Scientist: Which two sequences are we discussing?

Colleague: The target is an acylphosphatase from Planctomycetota, possibly one domain of a longer protein, and the binder is an antibody Fv.
Target: MQTCKHVHYRGRVQGVGFRMTTKRIAEGFAVTGYVRNLPDGGVEVVASGESGEVAAFLAAVSERMGSLIREQTMADVACDSFSSFEIRI
Starting design, HC then LC: VH: EVQLVESGGGLVQPGGSLRLSCAASGFTFSLSPMHWVRQAPGKGLEWVASILPFKGKTSYADSVKGRFTISADTSKNTAYLQMNSLRAEDTAVYYCARRHSYYDSSSGSAILVHYWGQGTLVTVSS VL: DIQMTQSPSSLSASVGDRVTITCRASQSIYSFLAWYQQKPGKAPKLLIYSASNLQSGVPSRFSGSRSGTDFTLTISSLQPEDFATYYCQQYDPSLPWTFGQGTKVEIK
Residues are numbered sequentially along each chain. Structures and outcomes alike are computed: no experiment has checked any of these effects, so they stand as model-based predictions.

Scientist: Where does the starting antibody sit?

Colleague: On two neighboring target stretches. One runs from Arg24 through Gly28 and Phe29 to Thr32; the other is helical, from Ser51 to Arg64, with Glu50 just before it. HC mostly covers Ala26 to Thr32 and Glu50 to Ala56, while LC sits nearer Glu63 and Arg64. The surface mixes small nonpolar residues with charged ones.

Scientist: Round 1 makes the mutation HC Arg99Lys, in CDR-H3. What happens?

Colleague: It is a far poorer predicted binder, so the start remains the incumbent. Arg99 forms a salt bridge with target Glu53, hydrogen-bonds to the backbone of Gly28 and lies against Phe29. Lys99 has no reliable modelled placement. Lysine is also positively charged, so charge alone probably isn't enough here.

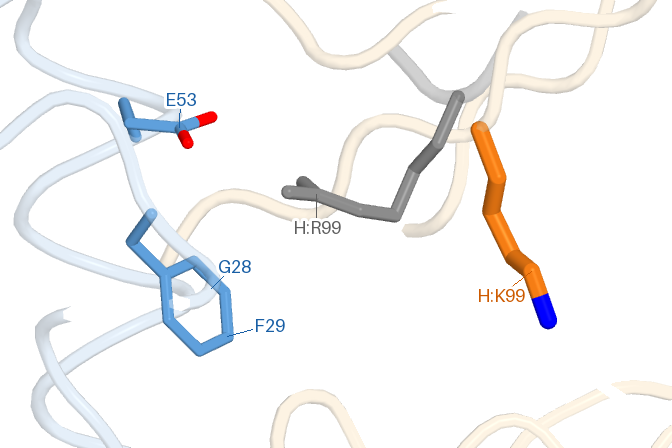
HC Arg99Lys laid onto the earlier design's pose, with the old side chain gray, the new one orange and target residues Gly28, Phe29 and Glu53 blue. These views use one predicted model apiece and draw its polar contacts as dashes; the text follows the consensus of the predictions, so the two can differ.

Scientist: Round 2 is HC Phe54Arg, in CDR-H2. How does that compare?

Colleague: The score barely separates it from the incumbent, which stays. Phe54 touches target Ala30, Val31 and Thr32; Arg54 keeps only Thr32. HC Leu31 picks up Ala30, but Leu52 loses Gly28 and Lys55 loses its hydrogen bond to the Val31 backbone. These contacts alone don't explain the near tie.

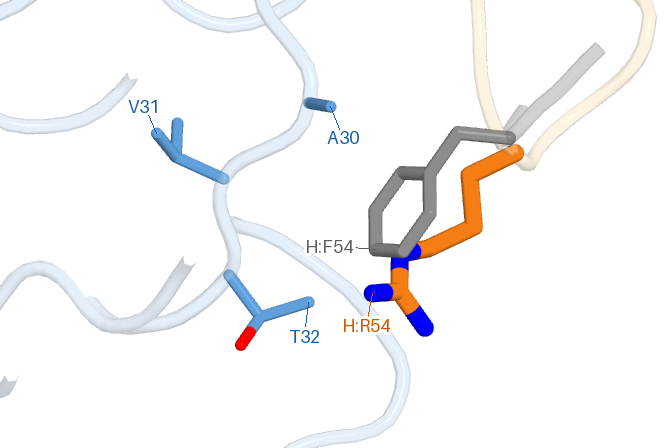
HC Phe54Arg beside target residues Ala30, Val31 and Thr32.

Scientist: Round 3 combines HC Pro33Ile, in CDR-H1, with LC Tyr30Asn, in CDR-L1. And the result?

Colleague: No clear change in predicted binding, and the incumbent holds. Pro33 only grazes target Gly28, whereas Ile33 rests against Gly28 and Phe29. On LC, Tyr30 touches Glu63 and Arg64, but the smaller Asn30 reaches only Glu63. A gain on one chain may offset a loss on the other, though the pair can't show that.

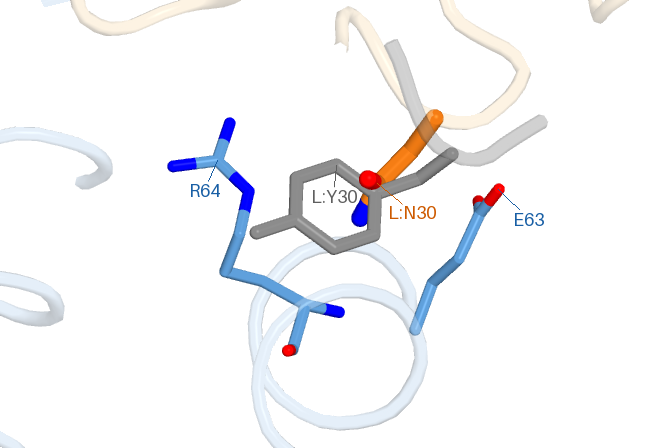
LC Tyr30Asn beside target residues Glu63 and Arg64.

Scientist: Round 4 is LC Ser94Arg, in CDR-L3. Does the score move?

Colleague: Yes, it is predicted to bind worse, and the start is still the incumbent. Ser94 sits at the edge of target Arg64, making little contact. Arg94 finds no dependable position in the model, plausibly because it brings a positive charge towards another one.

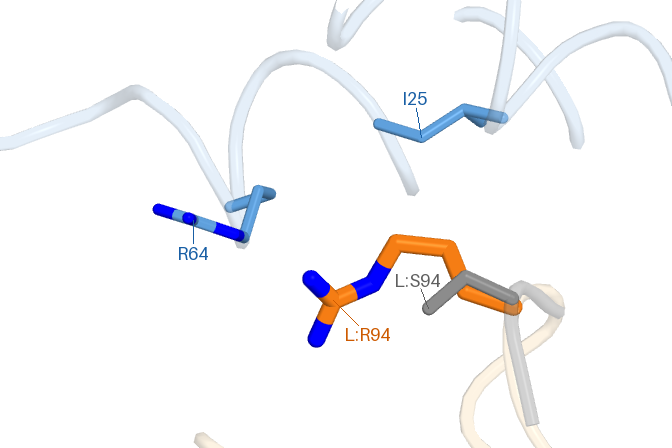
LC Ser94Arg beside target residues Ile25 and Arg64.

Scientist: Round 5 pairs HC Leu52Phe, in CDR-H2, with HC Tyr103Asp, in CDR-H3. What do they do together?

Colleague: Together they are predicted to bind better, and both are carried forward in a new incumbent. Leu52 touches only target Gly28; Phe52 spreads over Glu27, Gly28, Phe29 and Ala30. Tyr103 rests on Ala55, while Asp103 makes only slight contact with Ser51, Gly52 and Ala55. HC Ser101 also gains a hydrogen bond to Glu53. The larger aromatic surface of Phe52 may help, but this round can't divide the credit.

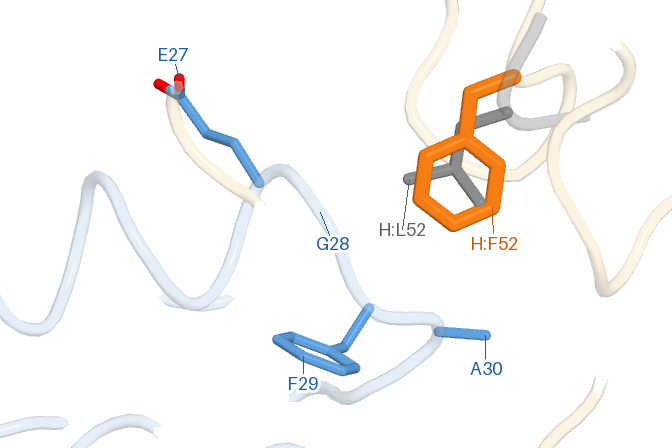
HC Leu52Phe beside target residues Glu27, Gly28, Phe29 and Ala30.

Scientist: With those two in place, round 6 makes HC Arg99Gln. What is the effect?

Colleague: By the score it is vastly inferior, and the incumbent is unchanged. Arg99 again holds target Glu53 by a salt bridge, with Gly28 and Phe29 alongside. Gln99 is polar but uncharged, so it can't replace that salt bridge, and its modelled position is unreliable.

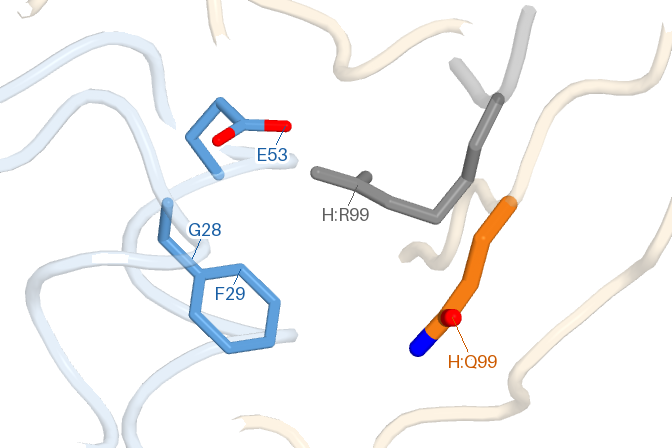
HC Arg99Gln beside target residues Gly28, Phe29 and Glu53.

Scientist: Round 7 returns to LC position 94 with Ser94Asn. How does it fare?

Colleague: It is a better predicted binder and becomes the incumbent. Ser94 hardly meets target Arg24 and Arg64. Asn94 hydrogen-bonds to the Arg24 backbone and to Arg64, and lies against Arg24. Some HC contacts disappear, including Arg99's hydrogen bond to Gly28 and Ser101's to Glu53. A neutral, polar side chain seems to suit this spot between two arginines.

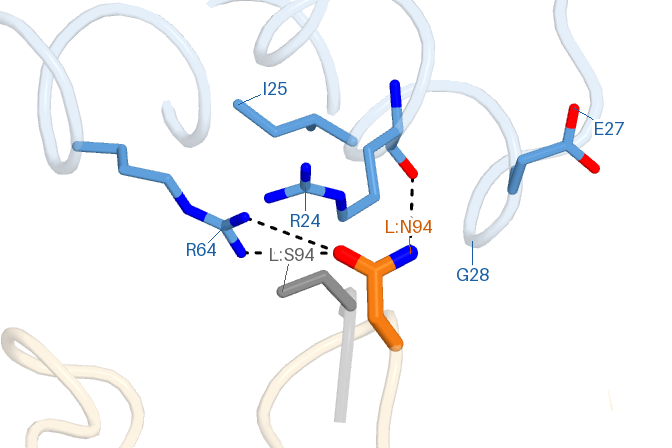
LC Ser94Asn beside target residues Arg24, Ile25, Glu27, Gly28 and Arg64.

Scientist: Round 8 tries HC Arg99Lys again, now alongside LC Asn94. Does the new background matter?

Colleague: Not to the verdict: it is again predicted to bind far worse, and the incumbent stays. Arg99 has its salt bridge to target Glu53 and its contact with Phe29; Lys99 only skims both. HC Lys55 also loses its hydrogen bond to the Ala26 backbone. As before, keeping the positive charge doesn't appear to be sufficient.

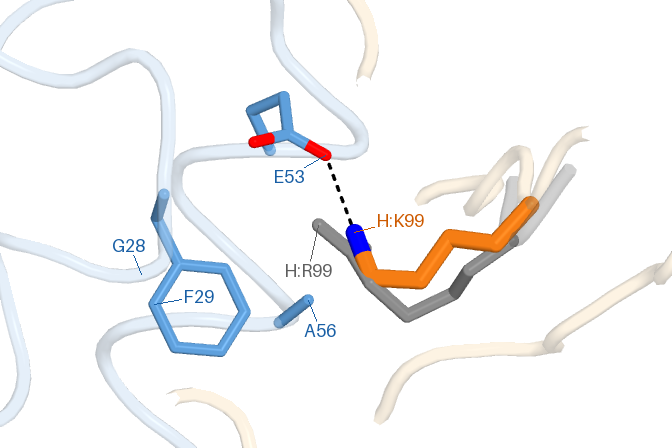
HC Arg99Lys beside target residues Gly28, Phe29, Glu53 and Ala56.

Scientist: Round 9 joins HC Phe54Ile to LC Pro93Tyr, in CDR-L3. What comes of the pair?

Colleague: A much poorer predicted binder, so neither is kept. Phe54 covers target Ala30, Val31 and Thr32, and Pro93 rests on Phe29. Neither replacement settles into a trustworthy modelled position, and the round can't say which mutation does the harm.

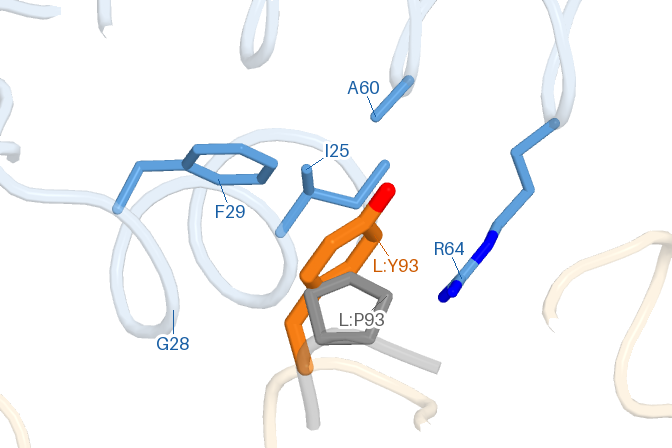
LC Pro93Tyr beside target residues Ile25, Gly28, Phe29, Ala60 and Arg64.

Scientist: Round 10 is HC Phe54Tyr by itself. Is one added hydroxyl noticeable?

Colleague: Very: it is far inferior by the score, and Phe54 stays. Tyr54 gains a hydrogen bond to the target Phe29 backbone and touches Phe29 and Ala30, but gives up Val31 and Thr32. HC Lys55 loses the Ala26 backbone too. The added polar group may fit poorly beside nonpolar residues, yet Arg54 roughly ties in the original background, so the cause remains uncertain.

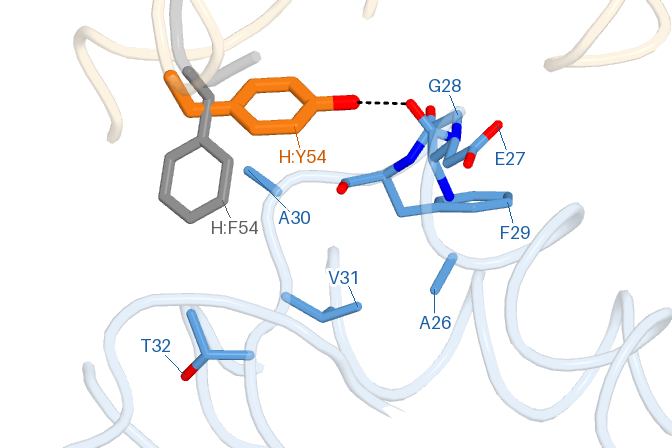
HC Phe54Tyr beside target residues Ala26, Glu27, Gly28, Phe29, Ala30, Val31 and Thr32.

Scientist: Round 11 is HC Phe52Gln. What follows?

Colleague: Predicted binding is far worse, and the incumbent keeps Phe52. That ring touches target Gly28, Phe29 and Ala30. Gln52 trades all three contacts for a hydrogen bond to the Glu27 backbone. The likely reason is lost nonpolar contact, which one polar bond doesn't make up for.

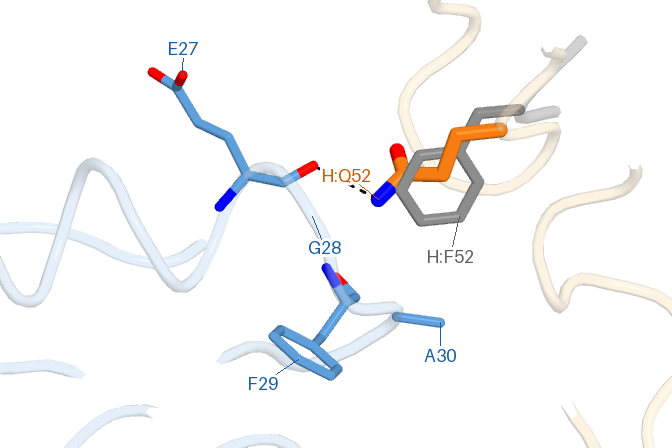
HC Phe52Gln beside target residues Glu27, Gly28, Phe29 and Ala30.

Scientist: Round 12 brings HC Ser101Tyr, in CDR-H3, and LC Asn94His together. Better or worse?

Colleague: Far worse by the score, and both are dropped. Ser101 touches target Gly52; Tyr101 touches Phe29, Gly52 and Ala56. His94 keeps the hydrogen bond to the Arg24 backbone and adds one to Ile25's, but loses Arg64. More contact doesn't bring a better score here, and the two effects can't be separated.

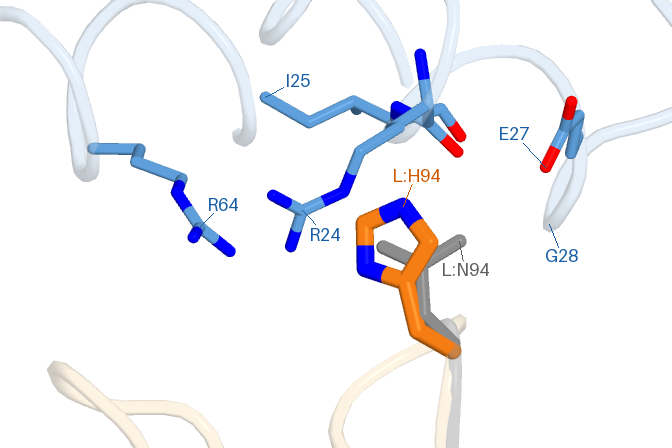
LC Asn94His beside target residues Arg24, Ile25, Glu27, Gly28 and Arg64.

Scientist: Round 13 sets HC Ala110Ile, in CDR-H3, beside LC Tyr30Asp. Where does that land?

Colleague: Well behind the incumbent, as a far poorer predicted binder. Ile110 touches the same target residues as Ala110, Ala55 and Ala56. Asp30 still meets Glu63 and forms a salt bridge with Arg64, while LC Ser31 loses its backbone hydrogen bond to Glu63. Asp30's negative charge near Glu63 may be unfavorable, but the contacts don't account for so large a drop.

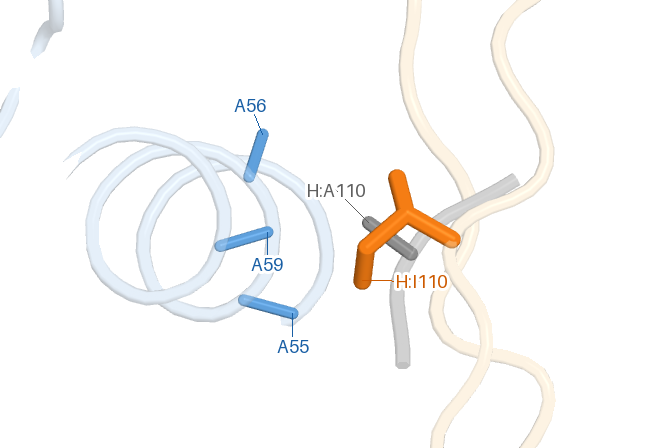
HC Ala110Ile beside target residues Ala55, Ala56 and Ala59.

Scientist: Round 14 is LC Asn94Gly. What does removing that side chain do?

Colleague: It makes the design far inferior by the score, so Asn94 stays. Its hydrogen bonds to the target Arg24 backbone and to Arg64 vanish, and Gly94 merely brushes Gly28. HC Phe52 also loses Phe29 and Ala30. Glycine has no side chain to replace the polar contacts, which probably contributes.

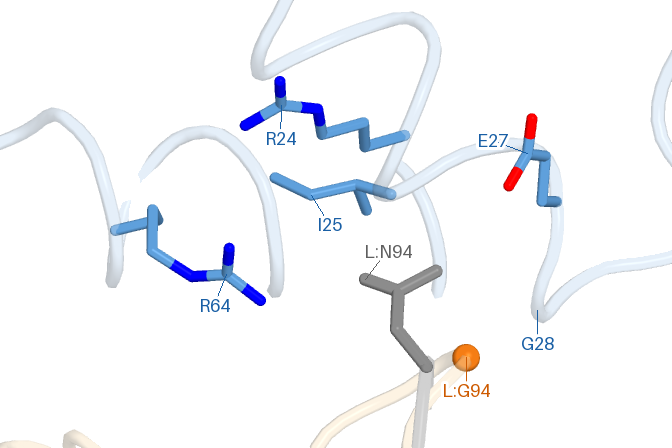
LC Asn94Gly beside target residues Arg24, Ile25, Glu27, Gly28 and Arg64.

Scientist: Round 15 is LC Ser31Asp, in CDR-L1. How is it scored?

Colleague: As a far worse predicted binder; the incumbent stands. Ser31 hydrogen-bonds to target Glu63 through both its backbone and its side chain. With Asp31 the modelled pose shifts, and the residue has no lasting target contact. Repulsion between two negative charges is a plausible reason.

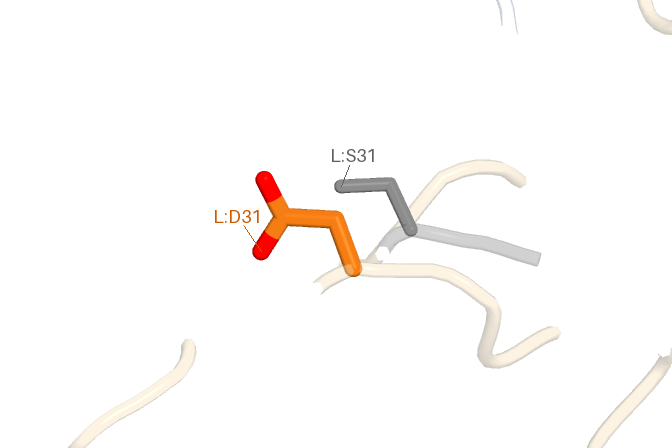
LC Ser31Asp, with the old binder laid onto the new pose and no target residue close enough to be drawn.

Scientist: Round 16 is LC Asp92Gly, in CDR-L3. What changes?

Colleague: Predicted binding falls sharply, and Asp92 is retained. It forms a salt bridge with target Arg64. Gly92 can't form one, and its own placement is uncertain. Losing that charge pairing probably matters.

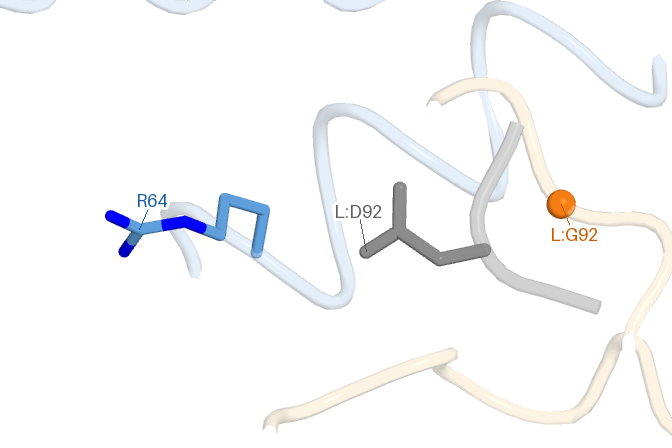
LC Asp92Gly beside target residue Arg64.

Scientist: Round 17 puts HC Phe52Gln together with HC Asp103Asn. Does the combination behave differently?

Colleague: No, it is also far inferior by the score, and the incumbent remains. Gln52 now only grazes target Glu27 and Gly28. Asp103 touches Ser51 and Ala55, whereas Asn103 barely meets Ala55. Phe52Gln is already far worse alone, so this round says little about Asn103.

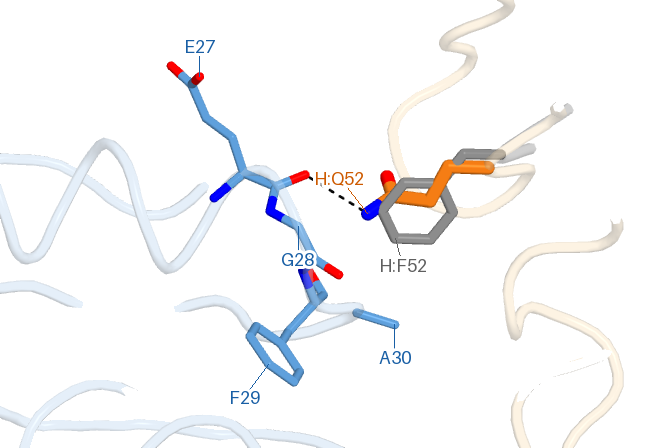
HC Phe52Gln beside target residues Glu27, Gly28, Phe29 and Ala30.

Scientist: Round 18 is HC Ala110Pro. What is its outcome?

Colleague: It is predicted to bind better and becomes the incumbent. Ala110 touches target Ala55 and Ala56; Pro110 adds Ala59. Elsewhere, HC Arg99 regains its hydrogen bond to the Gly28 backbone and Ser101 its bond to Glu53, while LC Phe32 loses Ala60. Proline's larger nonpolar surface may suit these alanines, though Ile110 shows no such benefit in its pairing with LC Asp30.

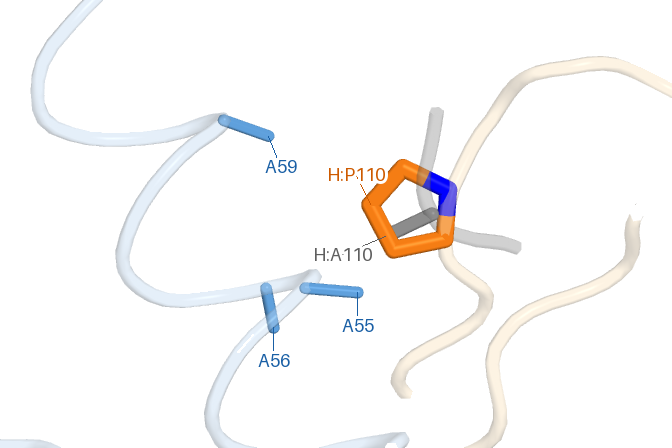
HC Ala110Pro beside target residues Ala55, Ala56 and Ala59.

Scientist: Which design is best overall, and what does it carry?

Colleague: This one, with HC Leu52Phe, Tyr103Asp and Ala110Pro plus LC Ser94Asn. It is predicted to bind far better than the start.
Final design, HC then LC: VH: EVQLVESGGGLVQPGGSLRLSCAASGFTFSLSPMHWVRQAPGKGLEWVASIFPFKGKTSYADSVKGRFTISADTSKNTAYLQMNSLRAEDTAVYYCARRHSYDDSSSGSPILVHYWGQGTLVTVSS VL: DIQMTQSPSSLSASVGDRVTITCRASQSIYSFLAWYQQKPGKAPKLLIYSASNLQSGVPSRFSGSRSGTDFTLTISSLQPEDFATYYCQQYDPNLPWTFGQGTKVEIK

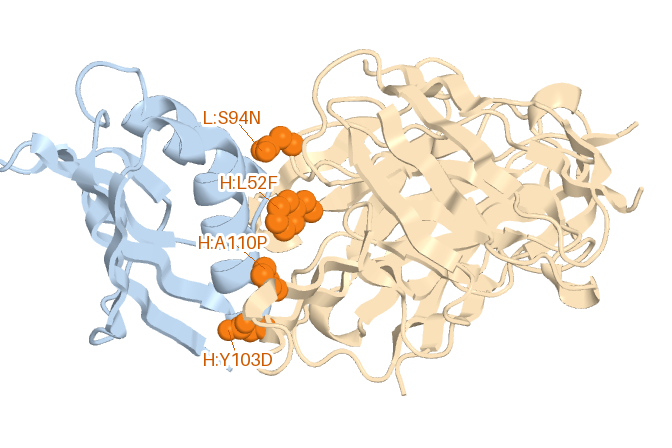
The whole final complex, with the target pale blue, the binder pale orange and the side chains that differ from the start shown as orange spheres.

Scientist: So what does this target want from a binder?

Colleague: On HC, the predictions favor arginine at 99, facing target Glu53 and Gly28; lysine and glutamine both fare far worse. They favor phenylalanine at 52, over Gly28, Phe29 and Ala30, where glutamine does badly. Phenylalanine also looks best at 54 in the later background, although arginine roughly ties in the original one. Proline at 110 suits the alanines at 55, 56 and 59, but extra bulk there isn't a proven rule.

On LC, they favor a small, neutral serine at 31 beside Glu63, an acidic aspartate at 92 for Arg64, and asparagine at 94 for Arg24 and Arg64. The things to avoid are a negative charge at LC 31, a positive one at LC 94, and loss of the side chain at LC 92 or 94.

Some positions stay open. HC Asp103 arrives with Phe52, so its own value is unknown, and LC Tyr30 changes only in pairs. Contact counting isn't a safe guide either: several variants gain contacts and still score far worse.